Student: How does a nanobody grip a largely helical surface that mixes greasy side chains with polar and charged ones? My target is a Bacillaceae RNA polymerase sigma-70 region 4 domain-containing protein.

Target: MVQGTMSAFEYFVKQLDYQVQTLEMILSMKEEGKSVEEISEFVGVSPTEVNKARPKHLEVAKEDLNRYQRRLKRGL

Starting nanobody: DVQLVESGGGSVQAGGSLRLSCAASGKTSSFKGMGWFRQAPGKEREGVAAGTILFFTGYYADSVKGRFTVSLDNAENTVYLQMNSLKPEDTALYYCAAFYRDGGGSSLDGLKVYWGQGTQVTVSS

A model of the two together, with the target as the first chain:
Amino acid sequence: MVQGTMSAFEYFVKQLDYQVQTLEMILSMKEEGKSVEEISEFVGVSPTEVNKARPKHLEVAKEDLNRYQRRLKRGL
Amino acid sequence: DVQLVESGGGSVQAGGSLRLSCAASGKTSSFKGMGWFRQAPGKEREGVAAGTILFFTGYYADSVKGRFTVSLDNAENTVYLQMNSLKPEDTALYYCAAFYRDGGGSSLDGLKVYWGQGTQVTVSS
């Protein structure tokens, strides 16, 4: 195995992990009552994306992350 | 079936800008994500920028953060890569990728990747 066989699949899983972390942060700050502007500045995403974020987005991202991490764990 | 059509590549001097486009057609409703990869001569293909369809915010390689911006037009199923402050090191064949879950019955890991043909970006000093 070489670094360059970090396949598109592995990259997608890393991107999912990033999205889960990002969504967790946005949704947590919304629950704390932070403004859209405060969240946008802290997290580094646009106010539009802060406004669009919903618990279902996190749920779907977590489900996908778990599914594809299990695939990586099986070693193929 | 799915088809990805890339455009926007070309030659530019260092410091310049280019905008890549990738239009997806076919069965796009099952896409999970879209993004960009690149391959320079003598190097392996690497991820550049990507996001998920449902909540599209960019995930970037460190080498392009702050210079490149990935975005999605959901209505047109088109992903873009805005490349600013280009450097000779950005010279590569750039590929659009779409991550698609095949809804096969019992498959729990049926993620597929569809690739465009690639578009050449050449940055001269």

Tutor: It must cover the greasy parts without stranding polar groups. All structures and outcomes here are predictions, untested by experiment. Numbering is sequential along each chain, not an antibody scheme, and mutations are always the binder's.

Student: The first trial makes A50W, T52F and Y59S in CDR2. Ala50 touches target Tyr11, Thr52 target Gln19, and Tyr59 target Tyr11, Lys14, Gln15 and Tyr18. I say predicted recognition suffers. True?

Tutor: True, badly. No reliable complex emerges. Added bulk or the lost tyrosine ring could be responsible.

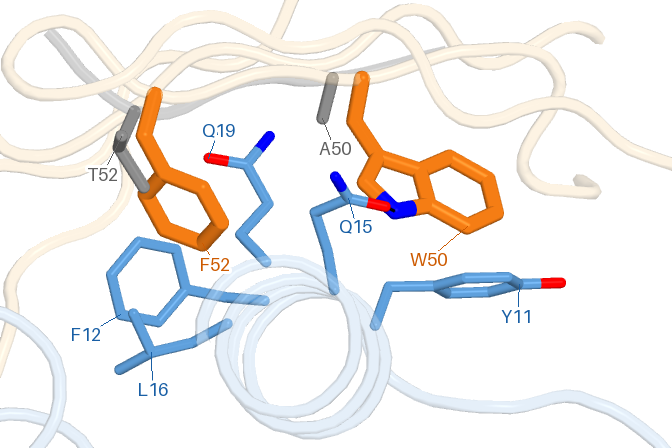
T52F and A50W near target Tyr11, Gln15 and Gln19, with old side chains gray, new ones orange and target residues blue. The close-ups each come from a single predicted structure, whose polar contacts are dashed; some don't hold up in repeat predictions, and the text doesn't count them.

Student: In CDR3, Phe99 contacts target Ala8 and Phe12, and Leu111 target Phe9, Phe12 and Tyr68. Would F99S with L111P tighten or loosen the modelled grip?

Tutor: Loosen it greatly, leaving no dependable pose. Both probably strip cover from the target's aromatic patch.

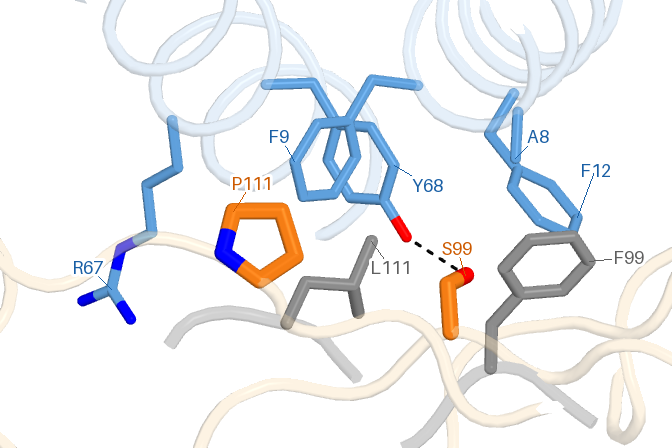
L111P and F99S beside target Ala8, Phe9, Phe12 and Tyr68.

Student: CDR1's Lys32 touches target Phe12 and pairs with target Asp64. CDR2's Phe55 meets target Leu23, Ile26, Glu49, Ala53 and His57. With K32L and F55V, would predicted binding suffer?

Tutor: No, it holds about steady. Leu32 touches target Phe12 and Tyr68, while Val55 keeps target Leu23 and gains a backbone hydrogen bond to target Gln19. Gains may offset the lost salt bridge and ring. We keep the starting design.

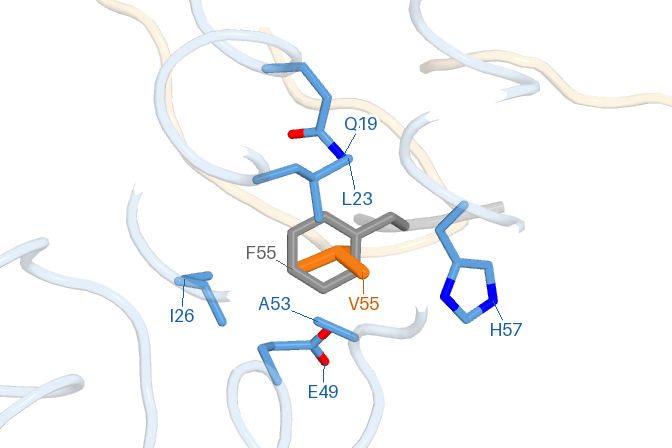
F55V among target Gln19, Leu23, Ile26 and His57.

Student: Phe55 has those same neighbours, and CDR3's Asp109 touches target Arg71 and pairs with target Arg74. Is F55K with D109Q a predicted upgrade or downgrade?

Tutor: A large downgrade, with no trustworthy pose. Putting a charge among greasy residues while removing a salt bridge may cost too much.

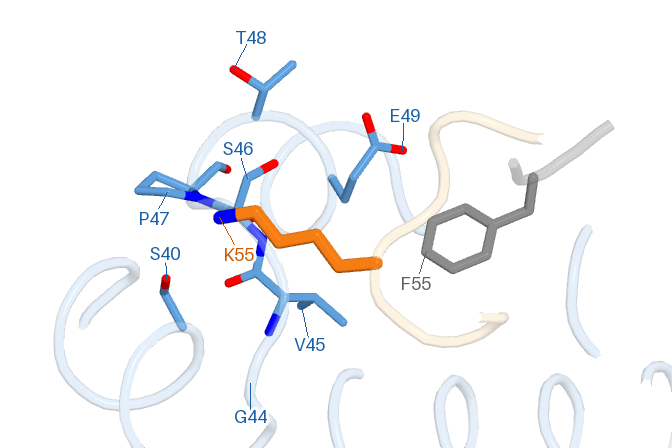
F55K laid onto the earlier design's pose, near target Gly44, Val45 and Glu49.

Student: CDR1's Gly33 grazes target Phe12, and CDR2's Gly58 target Tyr18. Going by predicted binding, would I regret ordering G33N with G58A?

Tutor: Probably; it is far worse, and its placement is uncertain. Such faint contacts don't explain that, though the loops might change shape.

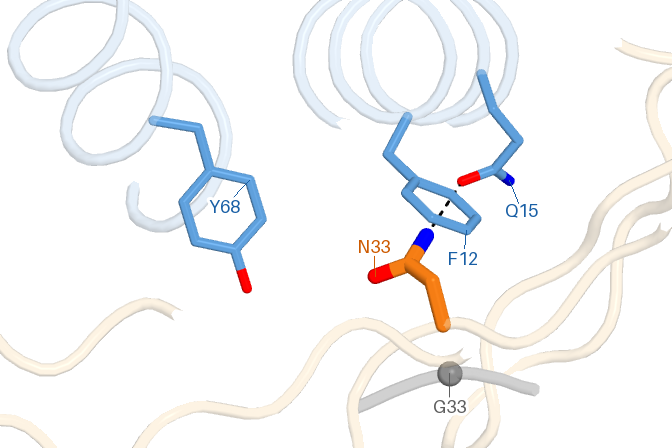
G33N beside target Phe12, Gln15 and Tyr68.

Student: Next come G51E, F56T and L111R. In CDR2, Gly51 skims target Gln15 and Phe56 target Glu49, while Leu111 sits in the target's aromatic patch. Predicted recognition is impaired: true?

Tutor: True, severely, with no convincing complex. Arginine may suit that patch poorly, but the other mutations could share the blame.

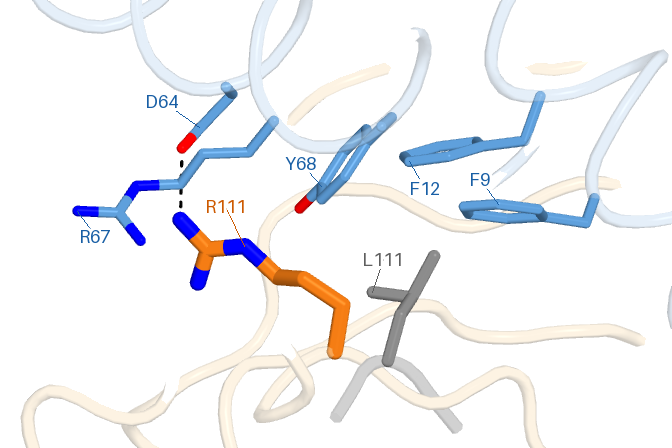
L111R near target Phe9, Phe12, Arg67 and Tyr68.

Student: Thr52 touches target Gln19, and Phe99 target Ala8 and Phe12. Would T52F with F99W tighten or loosen the computed grip?

Tutor: Tighten it. Phe52 reaches target Leu16, Gln19 and Ala61, and its backbone bonds to target Gln15. Trp99 adds target Tyr11 and a hydrogen bond to the backbone of target Ala8. Larger rings probably fill space better, and tryptophan brings a donor NH. Both enter the running best, so T52F is tolerable despite the first trial.

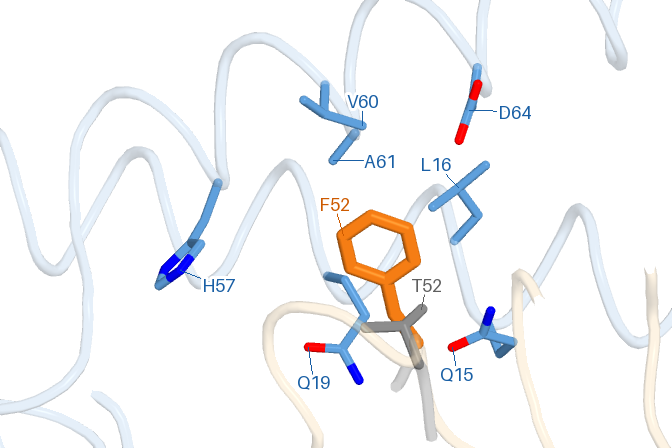
T52F among target Gln15, Leu16, Gln19 and Ala61.

Student: Phe52 holds those contacts, neighbouring Leu54 touches target Val60, and Phe55 spans target Leu23 to His57. Would predicted binding suffer with F52M, L54Y and F55L?

Tutor: Yes. Met52 stays against the target helix, Tyr54 hydrogen-bonds to target Asp64, and Leu55 retains target Leu23 and Glu49. But binder Val48 and Ala49 lose backbone bonds to target Tyr11, perhaps outweighing the gains.

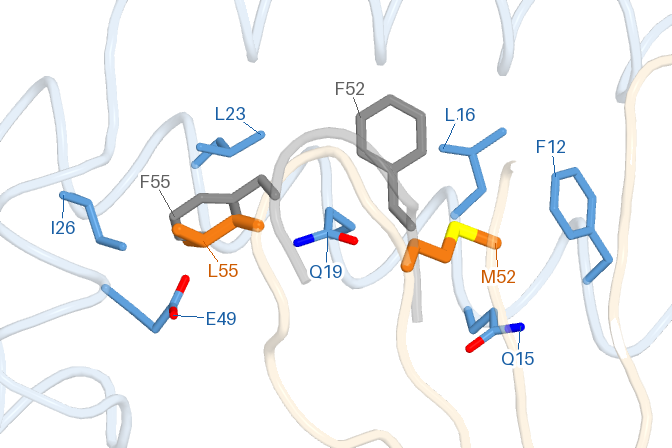
F55L and F52M near target Phe12, Leu16, Gln19 and Leu23.

Student: From those same Leu54 and Phe55 contacts, is L54T with F55V a predicted upgrade or downgrade?

Tutor: A steep downgrade. Thr54 only brushes target Gln19 and His57, while Val55 keeps much of the old footprint. Since F55V was tolerated earlier, I suspect losing leucine's greasy reach, though the background differs.

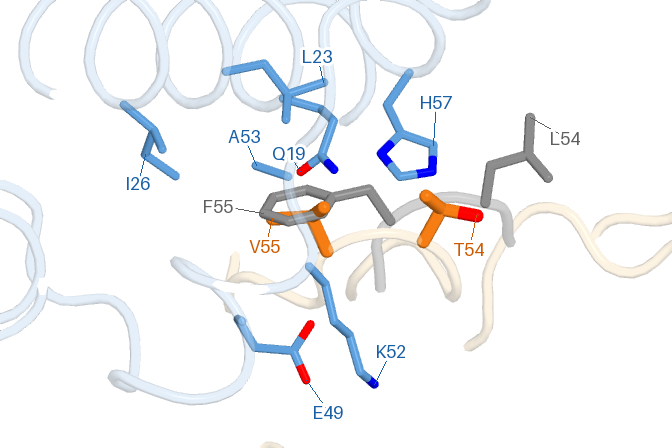
F55V and L54T near target Gln19, Leu23, Ala53 and His57.

Student: Gly33 grazes target Phe12, and CDR3's Gly105 target Arg67. Would the predictions make me regret ordering G33S with G105S?

Tutor: Not really; expected binding hardly changes. Ser33 rests against target Phe12 and hydrogen-bonds to target Gln15, while Ser105 makes no lasting contact. Lost binder contacts with target Tyr11 may cancel the gain. Neither is kept.

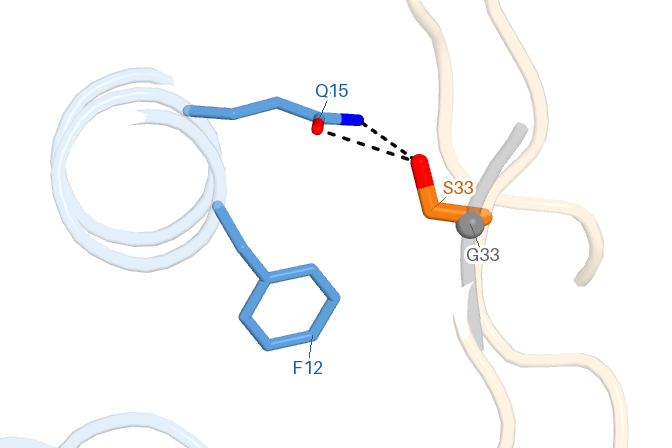
G33S beside target Phe12 and Gln15.

Student: Lys32 meets target Phe12 and Asp64, and Trp99 covers target Ala8, Tyr11 and Phe12. I say K32F with W99T impairs predicted recognition. True?

Tutor: True, heavily; no reliable pose remains. Losing the salt bridge was tolerated before, so shrinking 99 is suspect, although Phe32 could also crowd the site.

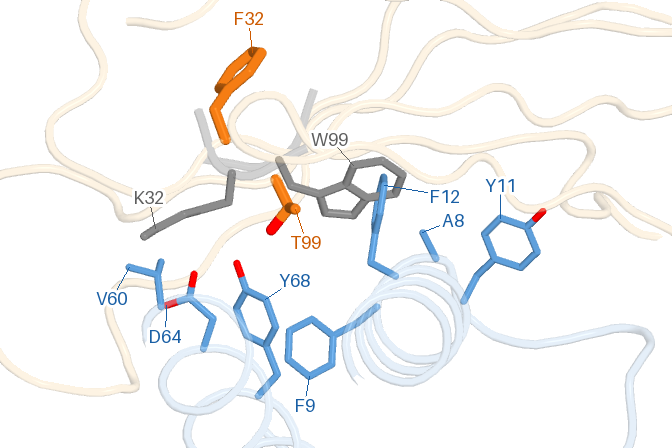
W99T and K32F near target Ala8, Tyr11, Phe12 and Asp64.

Student: CDR2's Thr57 hydrogen-bonds to target Gln19 and touches target Glu49, and CDR3's Gly110 skims target Arg71. Would T57I with G110A tighten or loosen the modelled grip?

Tutor: Neither, likely. Ile57 adds target Tyr18, Thr22 and Val45 but gives up the side-chain hydrogen bond, plausibly an even trade. Ala110 finds no steady partner. The running best stands.

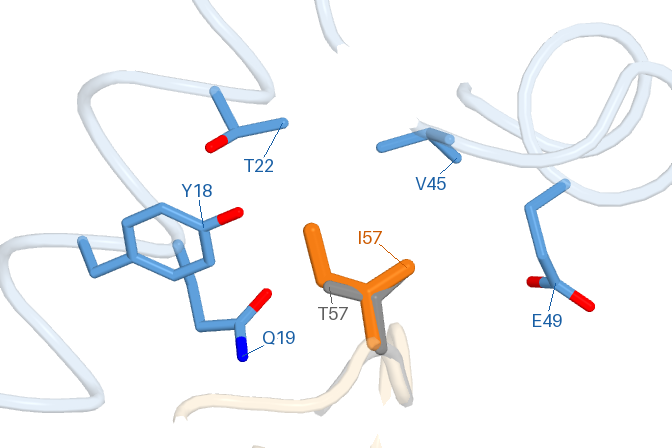
T57I among target Tyr18, Gln19, Thr22 and Val45.

Student: Phe55 still spans target Leu23 to His57, Thr57 bonds to target Gln19, and Gly58 grazes target Tyr18. Would predicted binding suffer with F55V, T57I and G58P?

Tutor: No, it improves. Val55's backbone bonds to target Gln19, Ile57 extends to target Leu23, and binder Leu54 gains a backbone bond to target Lys52. Pro58 hardly touches the target. Perhaps the smaller valine lets isoleucine settle in. All three join the running best.

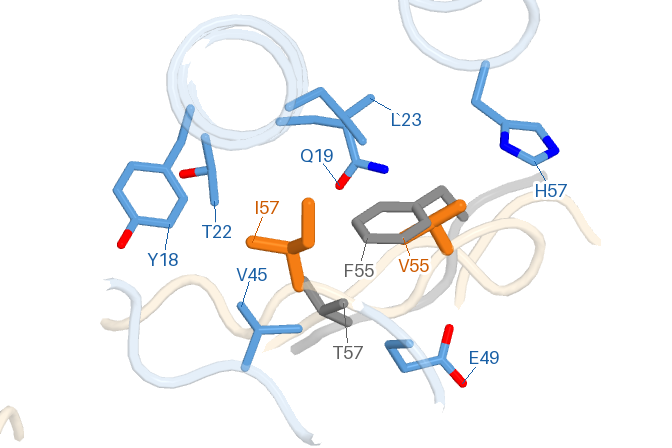
F55V and T57I near target Tyr18, Gln19, Leu23 and His57.

Student: Gly33 now lacks a steady contact, and Gly110 brushes target Tyr68 and Arg71. Is G33S with G110A a predicted upgrade or downgrade?

Tutor: An upgrade, and both are carried forward. Ser33 again engages target Phe12 and Gln15, and binder Trp99 regains its hold on target Ala8 and Tyr11. Ala110 only grazes target Arg71. Each appeared in a neutral pair earlier, so context seems to matter.

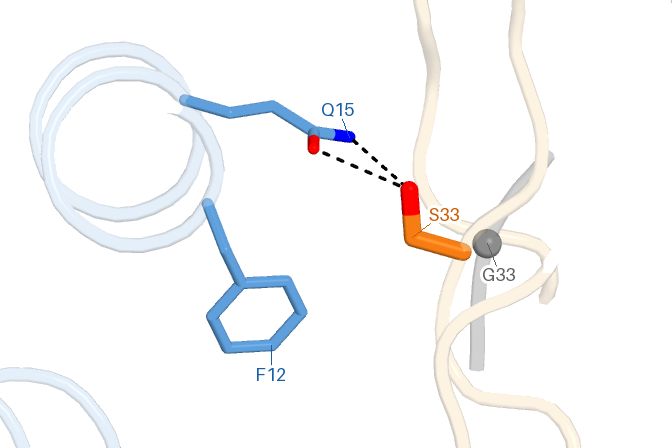
G33S with target Phe12 and Gln15.

Student: Tyr59 lies along target Tyr11, Lys14, Gln15 and Tyr18, and CDR3's Leu108 skims target Arg67 and Tyr68. Would I regret ordering Y59D with L108W, as predicted?

Tutor: Probably; expected binding worsens. Asp59 forms a salt bridge with target Lys14 but loses target Tyr11 and Gln15, while Trp108 stays peripheral. A charge pair seems a poor substitute for the ring's broad coverage.

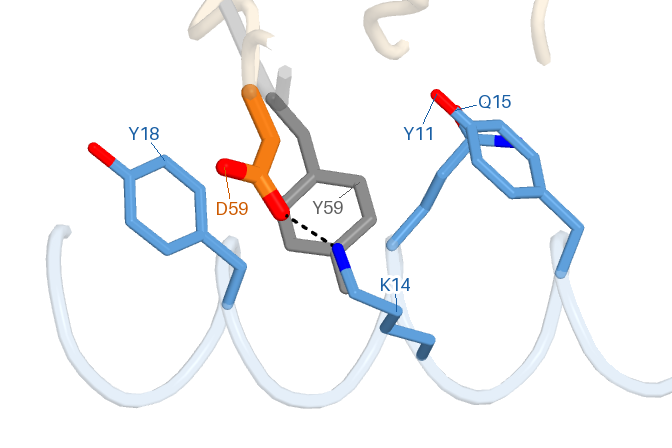
Y59D beside target Tyr11, Lys14, Gln15 and Tyr18.

Student: CDR3's Tyr100, Gly104 and Lys112 have no lasting target contacts. Y100A, G104S and K112Y impair predicted recognition: true?

Tutor: Not true; it stays about level. The replacements don't engage the target either, probably explaining why. None is kept.

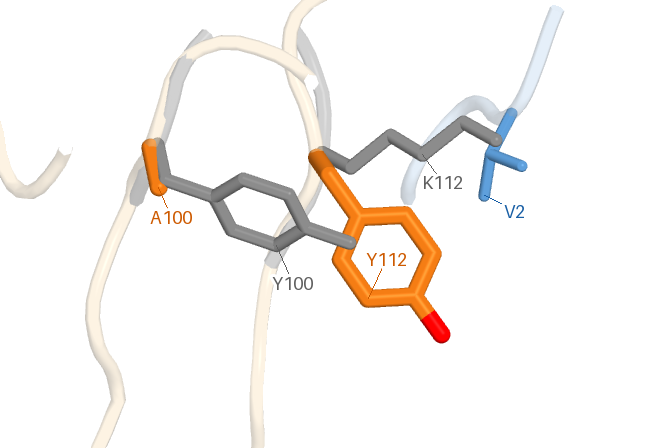
K112Y and Y100A, shown with target Val2.

Student: Phe52 covers target Phe12, Gln15, Leu16 and Gln19. Val55 bonds to target Gln19 and touches target Ala53 and His57. Would F52P with V55F tighten or loosen the computed grip?

Tutor: Loosen it sharply. Phe55 adds contacts, but Pro52 loses target Phe12 and Leu16, and backbone bonds to target Glu49 and Lys52 vanish. Phe55 served earlier designs, so proline is the likelier cause, perhaps by distorting CDR2.

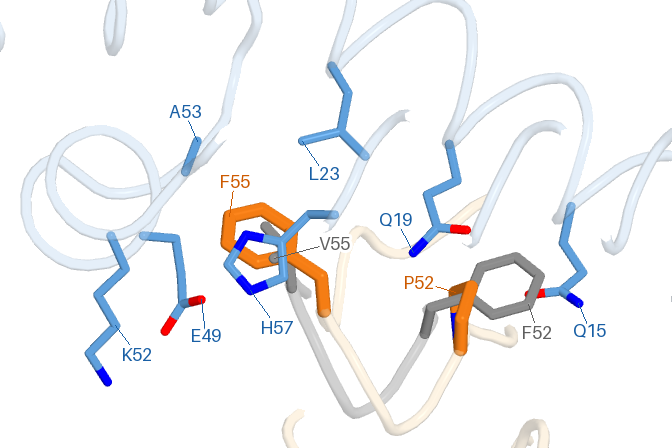
V55F and F52P near target Gln15, Gln19, Leu23 and His57.

Student: Phe56 touches target Glu49 and bonds to it through the backbone, while Pro58 grazes target Tyr18 and Gly44. Would predicted binding suffer with F56Y and P58G?

Tutor: No, it holds about steady. Tyr56 preserves both interactions and Gly58 still brushes target Tyr18, suggesting proline is dispensable. The running best stays.

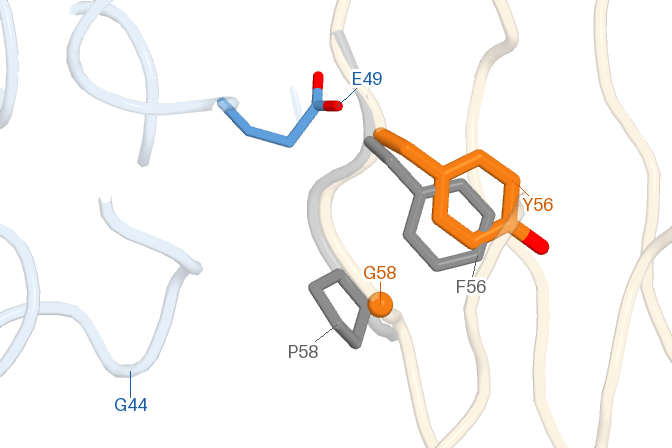
F56Y and P58G beside target Gly44 and Glu49.

Student: Which design is best overall?

Tutor: The one carrying G33S, T52F, F55V, T57I, G58P, F99W and G110A. Its predicted binding is far better than the start's, with a confidently modelled interface.

Final design: DVQLVESGGGSVQAGGSLRLSCAASGKTSSFKSMGWFRQAPGKEREGVAAGFILVFIPYYADSVKGRFTVSLDNAENTVYLQMNSLKPEDTALYYCAAWYRDGGGSSLDALKVYWGQGTQVTVSS

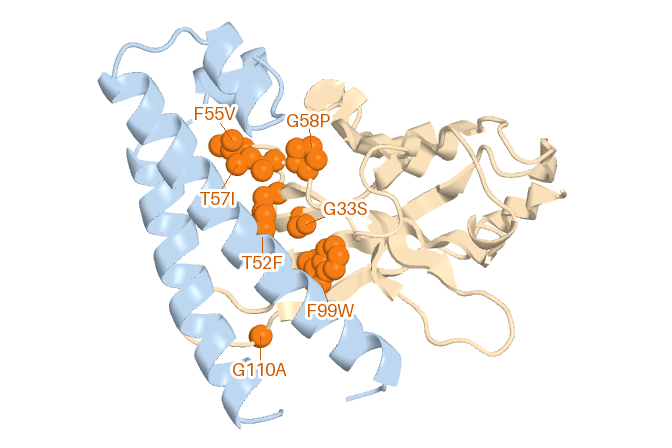
The whole final complex, with the target pale blue, the binder pale orange and side chains that differ from the start as orange spheres.

Student: So what does this target want?

Tutor: The predictions favor broad nonpolar cover edged with hydrogen bonds. Binder Trp99 and Leu111 cover the aromatic patch around target Phe12, while binder Phe52 and Tyr59 lie along the same helix. In CDR2, they favor leucine at 54 and valine at 55 paired with isoleucine at 57, with backbone bonds to target Gln19, Glu49 and Lys52. A small serine at binder 33 can reach target Gln15.

They disfavor small polar residues at binder 54 or 99, charges at 55, 59 or 111, and proline at 52 or 111. Every trial combines mutations, so these single-position preferences remain inferences.